Nanobody designs against a TlpA family protein disulfide reductase

The target is a TlpA family protein disulfide reductase from Pseudomonadota: MNSGTRGQRRFFLGALLCCLLQSAWAFKEGAPAPAVEAKTLDGKSFKLSGEMGRVVIVNFWASWCAPCRQEMPALESYYQLHKAEGLRVLAISMDEPADDATVRELMRAYGFPAALQRDADFKAYGRIWRMPMTFVIDRQGVLRKDGSVGEPKVDLPLLEKIVTPLLQAAN

The starting nanobody, numbered sequentially rather than by an antibody scheme, is: DVQLVESGGGVVQPGGSLRLSCVASGYDVGSNSMGWYRQAPGKEREKVAHIFSGGSKWYADSAKGRFTISRDESKNTVYLQMNSLRPEDTAAYYCRAFDDEIFPSYWGQGTLVTVSS

Here is the predicted structure of the unmutated complex.
């Protein structure tokens, strides 16, 4: 019996399974932020799990990425204004190893920490399919901005809108 | 479909000069970053020069003062002027075009430079 009912059942179950697998990789605003850790360019260790009580910006960028470089002055200005208020920044370069020298030279202009791709574990963020991506994590380790959706670039008004209230919130 | 075609390689004596060209199609060299890389036998590929979309330039220490990257938007071409060549500059030279998305970036097939006495 070549019933469309059996075909529809198997197709329907297969589609449901695909949706569940997709959910296993999803992170969302209001939930615990995905884990990340790195050795920064200055040799220091960064682990998100060690940043409880701080607001954390995780930024994915590349030296050759024009919109990434366009946003970095704003991120630097914001970082310098707020780093004493419990703001942490980790900028993970998606550059290939052949570009490591370019990354190090560009980062001399900025005070926020950065890491080479090879020195970072960001698997919990999934595939970095566009740049820039900027994630904002509150003092309780909760994701407040999902960098994979919406506008890719940040600027000072957006940082003030999203991050400043989190800095002002009680620990 | 981006294609990059390098030319201008060859055999040259130490102290000589070569100008490499990278002609792009399906890609606008004036709006994006472009780079020159090289790979010597038995070595990892390394970046020697980069021109950013805004026109600023970067050079590896090994190339600084001797190599100049430039572009001609009317010919959709990026150049590497190599002066004061040394035997250690012997390598396959590749141009690379960048995309704001992580993958794929685009590579040329390469042009050989041999500096020998």
């Amino acid at each position: 019996m070549n019933s469309g009912t059996r075909g529809q059942r198997r197709f329907f179950l297969g589609a449901l399974l695909c949706c569940l697998l997709q959910s296993a990789w999803a992170f969302k605003e209001g939930a615990p932020a995905p884990a990340v850790e790195a050795k920064t360019l200055d040799g220091k260790s960064f682990k998100l799990s060690g940043e409880m009580g701080r607001v954390v910006i995780v930024n994915f960028w590349a030296s050759w990425c024009a919109p990434c470089r366009q946003e970095m002055p704003a991120l630097e200005s914001y970082y310098q204004l707020h780093k004493a208020e419990g703001l942490r920044v980790l900028a993970i370069s998606m550059d290939e190893p052949a570009d490591d020298a370019t990354v190090r030279e560009l980062m001399r202009a900025y005070g926020f920490p950065a890491a080479l791709q090879r020195d970072a574990d960001f698997k919990a963020y999934g595939r970095i399919w566009r740049m820039p991506m900027t994630f904002v994590i509150d003092r309780q380790g909760v994701l407040r901005k999902d960098g994979s959706v919406g506008e890719p670039k940040v600027d000072l008004p957006l940082l003030e809108k999203i991050v400043t209230p989190l800095l002002q919130a009680a620990n | 479909d981006v294609q990059l075609v390098e030319s201008g390689g060859g055999v040259v004596q130490p102290g000589g000069s070569l100008r490499l060209s990278c002609v792009a199609s399906g890609y606008d060299v004036g709006s994006n970053s472009m780079g020159w890389y090289r790979q010597a036998p038995g070595k990892e590929r390394e970046k020697v020069a980069h021109i950013f979309s805004g026109g600023s330039k970067w050079y590896a220490d090994s190339a600084k003062g001797r190599f100049t990257i430039s572009r001609d938007e009317s010919k959709n071409t990026v150049y590497l002027q190599m002066n004061s060549l040394r035997p250690e500059d012997t390598a396959a030279y590749y141009c690379r075009a960048f995309d704001d998305e992580i993958f794929p970036s685009y590579w040329g097939q390469g042009t050989l430079v041999t500096v020998s006495s």

All structures and changes in binding described here are computed predictions, not measurements.

The first design combines S53T in CDR2 with F103M in CDR3. Ser53 grazes target Ala66, and Phe103 has no consistent contact. The pair scores above the start and becomes the running best. Thr53 only brushes target Arg69, while Met103 packs against target Trp64 and Met131, and binder Asp100 loosens from target Pro67. Flexible methionine may fit this hydrophobic patch better than a rigid ring, though neither swap is tested alone.

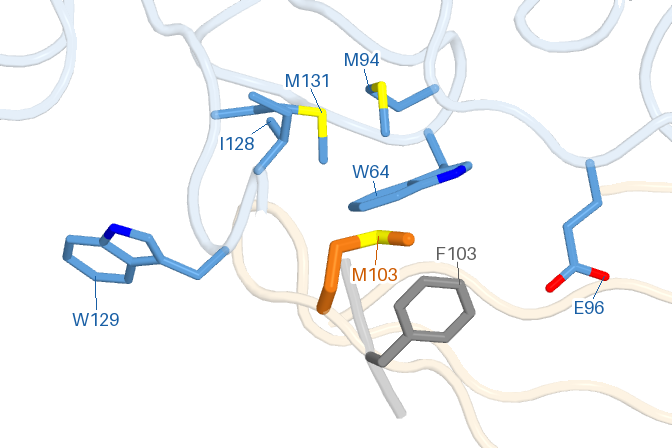
F103M near target Trp64, Met94 and Met131, with the old side chain gray, the new one orange and target residues blue. These views use one predicted model apiece and draw its polar contacts as dashes; the description keeps to bonds found in a majority of the models.

D100M and I102M both alter CDR3, where Asp100 lightly touches target residues Trp64 through Pro67, and Ile102 skims target Trp64 and Trp129. This design is a poorer predicted binder than the running best. Met100 packs on target Trp64, Cys65 and Pro67, but Met102 finds no lasting partner, and binder Lys47 loses a backbone hydrogen bond to target Ala98. The added bulk may shift the binder unfavorably.

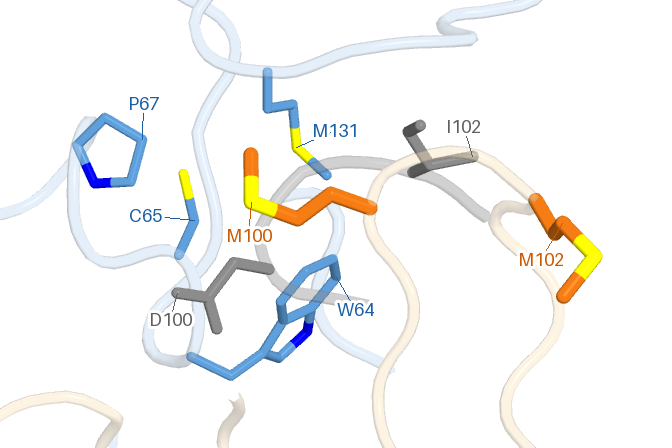
D100M and I102M, with the old binder overlaid on the new pose, near target Trp64, Cys65, Pro67 and Met131.

F98H replaces a CDR3 ring that rests on target Trp64. The design is predicted to bind more weakly, so Phe98 stays. His98 packs on the same tryptophan. In this setting, its smaller, more polar ring may make a less favorable contact.

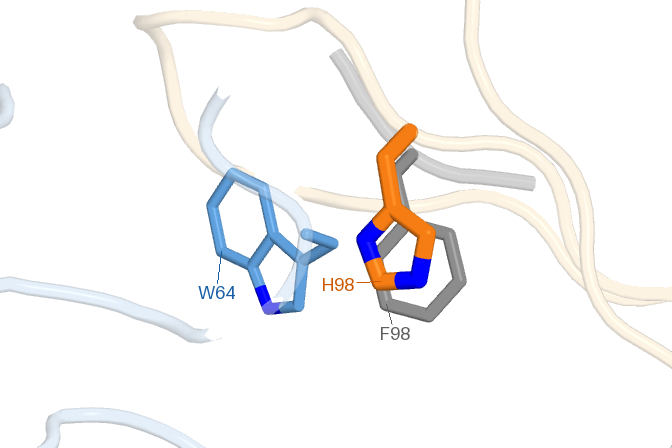
F98H beside target Trp64.

W58E removes a CDR2 tryptophan that lies against Ala101, Thr102 and Glu105 of a target helix and hydrogen bonds to Glu105. It scores about level with the running best and is not kept. Glu58 forms a salt bridge with target Arg69. Binder Phe52, Ser105 and Trp107 gain contacts with target Ala66, Glu96 and Ala98 respectively, while Lys47 loses its backbone bond. The gains and losses appear to cancel.

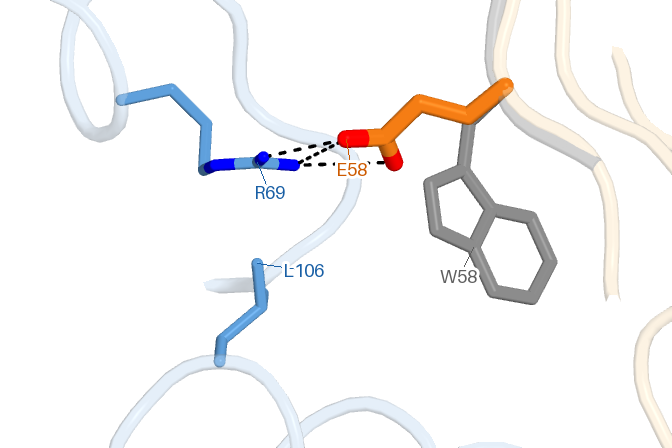
W58E, with the old binder overlaid on the new pose, near target Arg69 and Leu106.

The next design pairs S33N in CDR1, where the serine just reaches target Trp64, with F52S in CDR2, where the ring packs on target Arg69. It is far inferior by the score. No reliable pose emerges, so its contacts are unknown. Lost packing at 52 or crowding at 33 could be responsible.

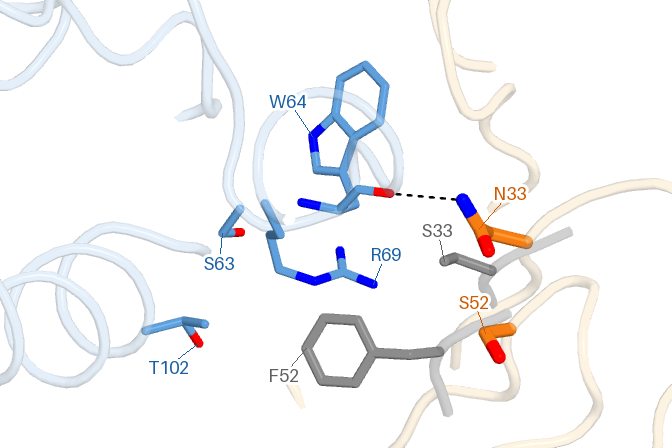
F52S and S33N near target Ser63, Trp64, Arg69 and Thr102.

R96Q and D100G act on two charged CDR3 residues. Arg96 makes salt bridges with target Glu96 and Asp99, and Asp100 sits at the edge of target Trp64 through Pro67. The result scores far below the running best, and its placement on the target is uncertain. Glutamine cannot balance the two acids, and glycine may make the loop too flexible; the effects cannot be separated.

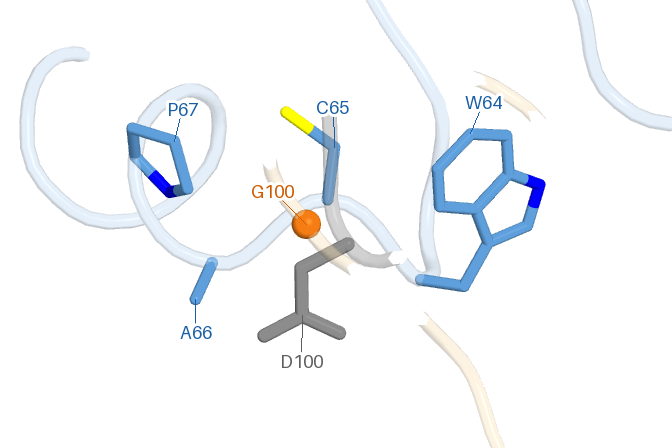
D100G near target Trp64, Cys65, Ala66 and Pro67.

E101Y changes a CDR3 residue that packs on target Pro67 and shares a backbone hydrogen bond with target Met131. Predicted binding is about the same, and Glu101 stays. Tyr101 keeps both contacts and adds target Pro152, apparently too small an addition to matter here.

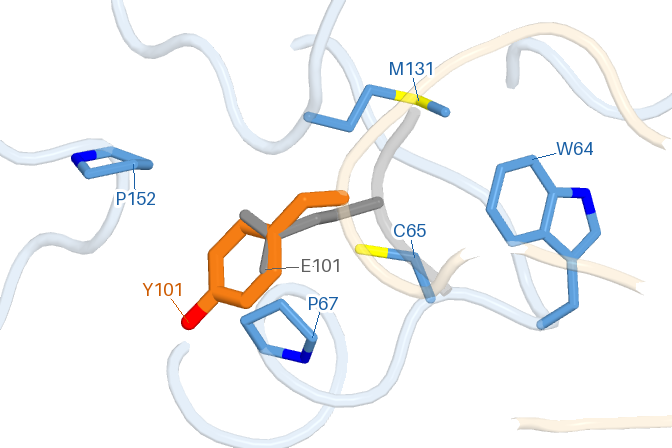
E101Y near target Pro67, Met131 and Pro152.

With I102L, the swap falls on the isoleucine that skims target Trp64 and Trp129. The design is comparable by the score and is set aside. Leu102 packs on target Arg130 instead, which suggests that one modest contact simply replaces others.

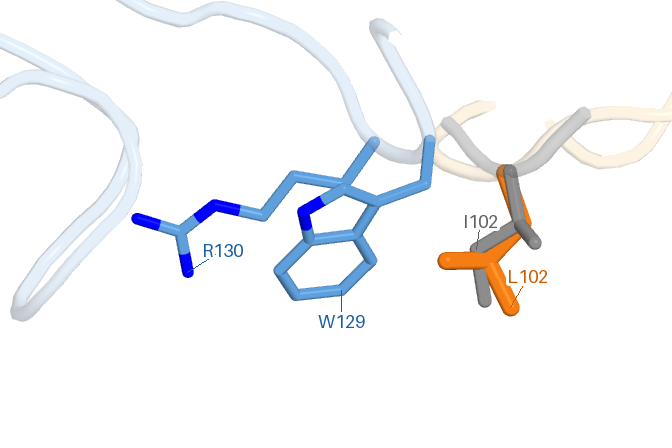
I102L beside target Trp129 and Arg130.

H50E replaces a CDR2 histidine that leans on target Trp64. This is a much poorer predicted binder, with no dependable pose. The swap probably costs ring packing and places a negative charge where nothing can compensate for it.

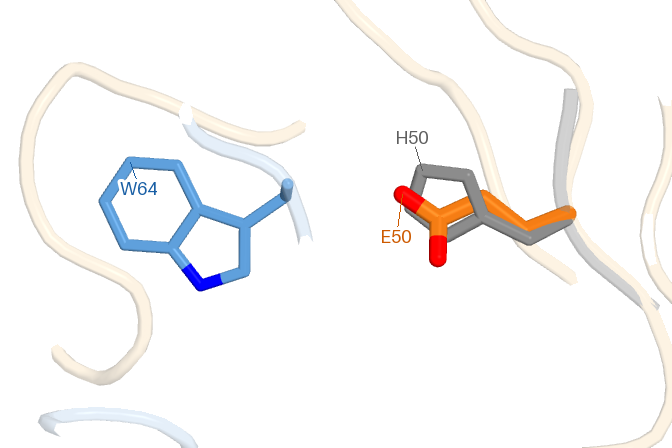
H50E, with the variant overlaid on the earlier pose, beside target Trp64.

D100W puts a large ring in place of the aspartate bordering target Trp64 through Pro67. It scores below the running best. Yet Trp100 packs on target Cys65, Ala66 and Pro67 and forms a backbone hydrogen bond with target Met131, while binder Met103 gains target Trp129 and Arg130. These contacts do not explain the decline, though Asp100 might help shape the loop.

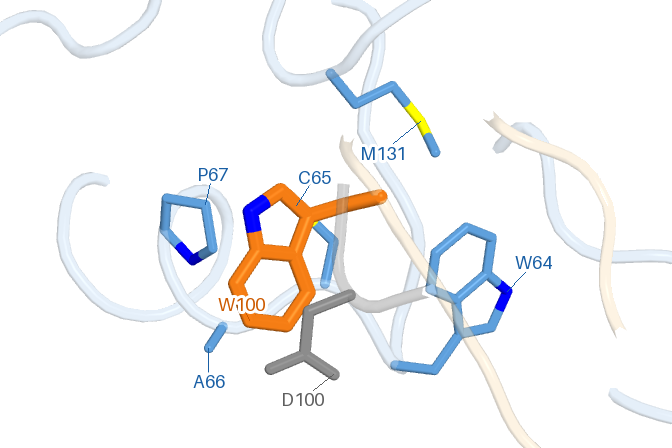
D100W near target Trp64, Cys65, Ala66, Pro67 and Met131.

R96E and F98Y alter the arginine that bridges target Glu96 and Asp99 and the phenylalanine on target Trp64. The design is predicted to bind far more weakly, and no trustworthy pose is found. Repulsion between the new glutamate and the target's acids is a likely cause, but the tyrosine hydroxyl may contribute.

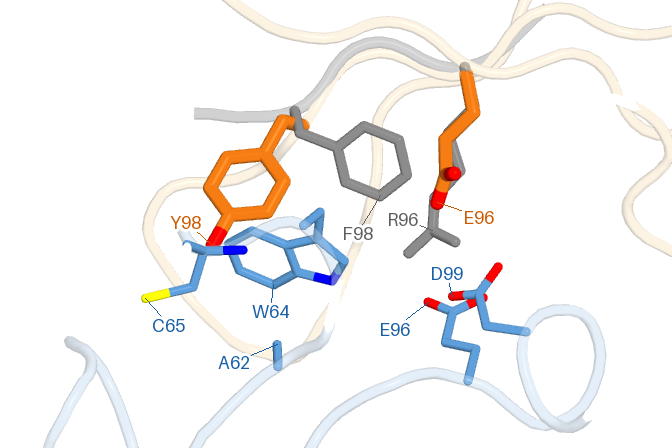
F98Y and R96E, with the variant overlaid on the earlier pose, near target Trp64, Glu96 and Asp99.

F52I comes together with F98H, changing the rings that pack on target Arg69 and Trp64 respectively. The combination is superior by the score and becomes the running best. Ile52 touches target Trp64, Ala66 and Arg69, and His98 stays on Trp64. Binder Ser33 now packs on that tryptophan too, while binder Lys47 hydrogen bonds to target Ser63 and His50 packs against it. Since F98H alone scores lower, the gain seems to depend on Ile52, whose compact, branched side chain may let the binder settle closer.

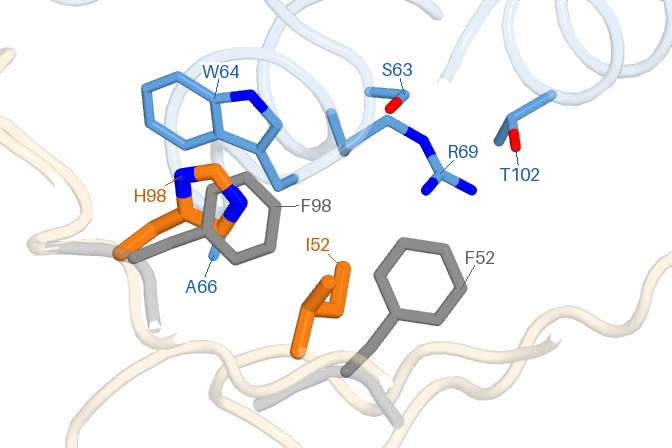
F52I and F98H near target Ser63, Trp64, Ala66 and Arg69.

E101Y is tried again on this background, where Glu101 only grazes target Trp129, Arg130 and Met131. The design is predicted to bind more tightly and is carried forward. Tyr101 packs on target Pro67, Pro132 and Pro152 and restores the backbone hydrogen bond to Met131. Aromatic rings sit well against prolines, and the swap probably counts now because the glutamate has lost its earlier hold.

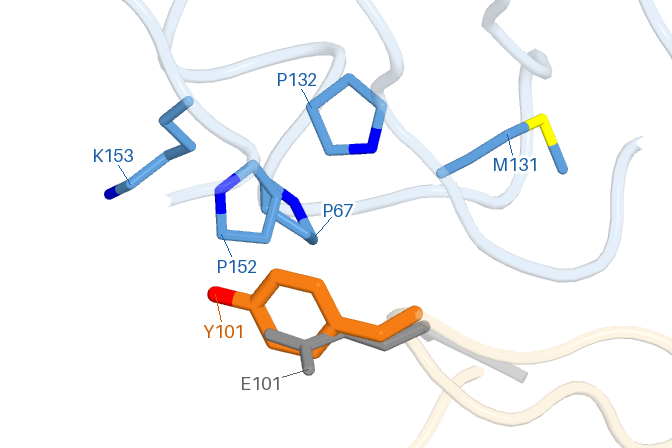
E101Y near target Pro67, Met131, Pro132 and Pro152.

W58E also returns, with Trp58 still lying on target Ala101, Thr102 and Glu105 and hydrogen bonding to the last. The design scores far below the running best. Glu58 again pairs with target Arg69, but none of the earlier gains elsewhere appear. Binder Lys64 loses a salt bridge to target Glu105, binder Asp61 moves away from that like charge, and Met103 leaves target Trp129. Without compensation, losing the helix packing seems costly.

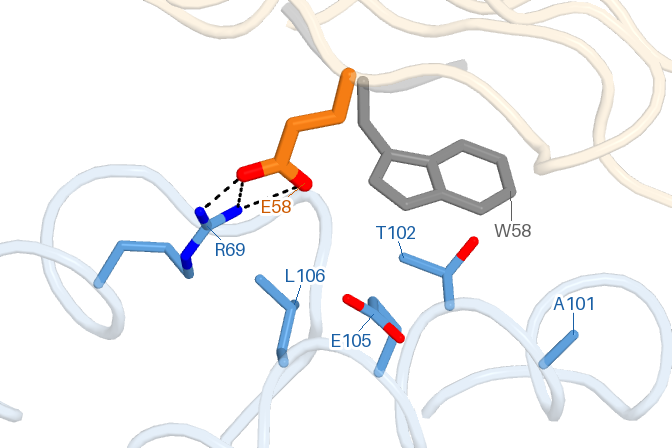
W58E near target Arg69, Ala101, Thr102 and Glu105.

T53I is combined with Y101V. Thr53 brushes target Ala66, while Tyr101 covers the three target prolines and bonds to the Met131 backbone. The pair is much inferior by the score. Ile53 remains marginal, Val101 packs only on target Arg130, and binder Ile102 picks up target Trp129. Valine is probably too short to span the prolines, although T53I may share in the loss.

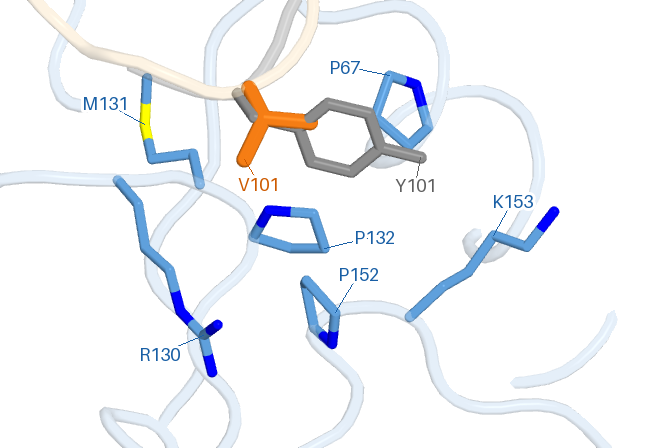
Y101V near target Pro67, Arg130, Met131, Pro132 and Pro152.

P104I changes a CDR3 proline with no regular target contact. The design is a better predicted binder and becomes the running best. Ile104 has no steady partner either, but binder His98 gains a hydrogen bond to target Trp64, Ile102 packs on target Trp129, and Met103 reaches target Arg130. Binder Arg96 gives up its salt bridge to target Asp99. Removing proline's backbone constraint may let the loop fit more closely.

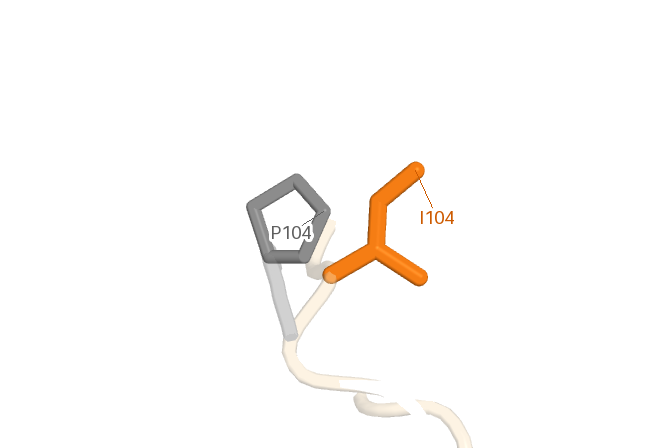
P104I, with no target residue close enough to be drawn.

The best design overall carries F52I, S53T, F98H, E101Y, F103M and P104I. It scores far above the start and has a confidently predicted interface.

Its sequence is: DVQLVESGGGVVQPGGSLRLSCVASGYDVGSNSMGWYRQAPGKEREKVAHIITGGSKWYADSAKGRFTISRDESKNTVYLQMNSLRPEDTAAYYCRAHDDYIMISYWGQGTLVTVSS

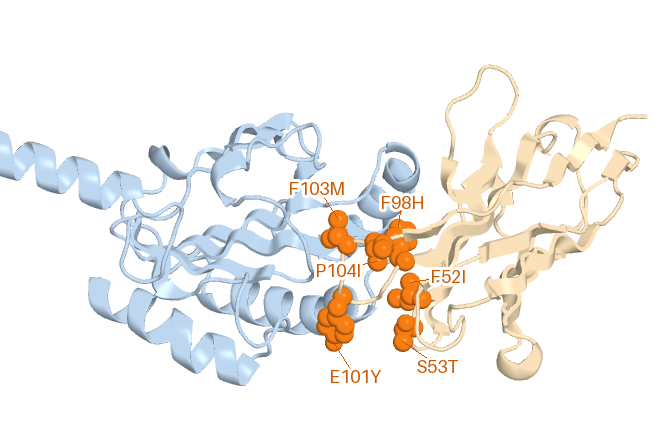
The final complex, with the target pale blue, the binder pale orange and side chains that differ from the start as orange spheres.

For this target, the predictions favor a binder that surrounds target Trp64, using Ser33, a branched hydrophobic residue at 52, a ring at 98 and Met103, which also reaches target Met94 and Trp129 through Met131. Histidine at 98 is favored only in designs that also have Ile52. An aromatic residue at binder position 101 suits the target's prolines, and Trp58 covers the helix around target Glu105. Binder Arg96 and Lys47 supply positive charge opposite target Glu96 and Asp99, and Tyr37 adds a hydrogen bond to Asp99. At 104, isoleucine is preferred to proline, probably for loop shape.

The predictions argue against an acid at binder position 50, against replacing Trp58 in the refined interface, and against bulky side chains at 100, even when they add contacts. Removing the charge at 96 or shrinking 52 to serine or 101 to valine also looks unfavorable, though these swaps are seen only in pairs.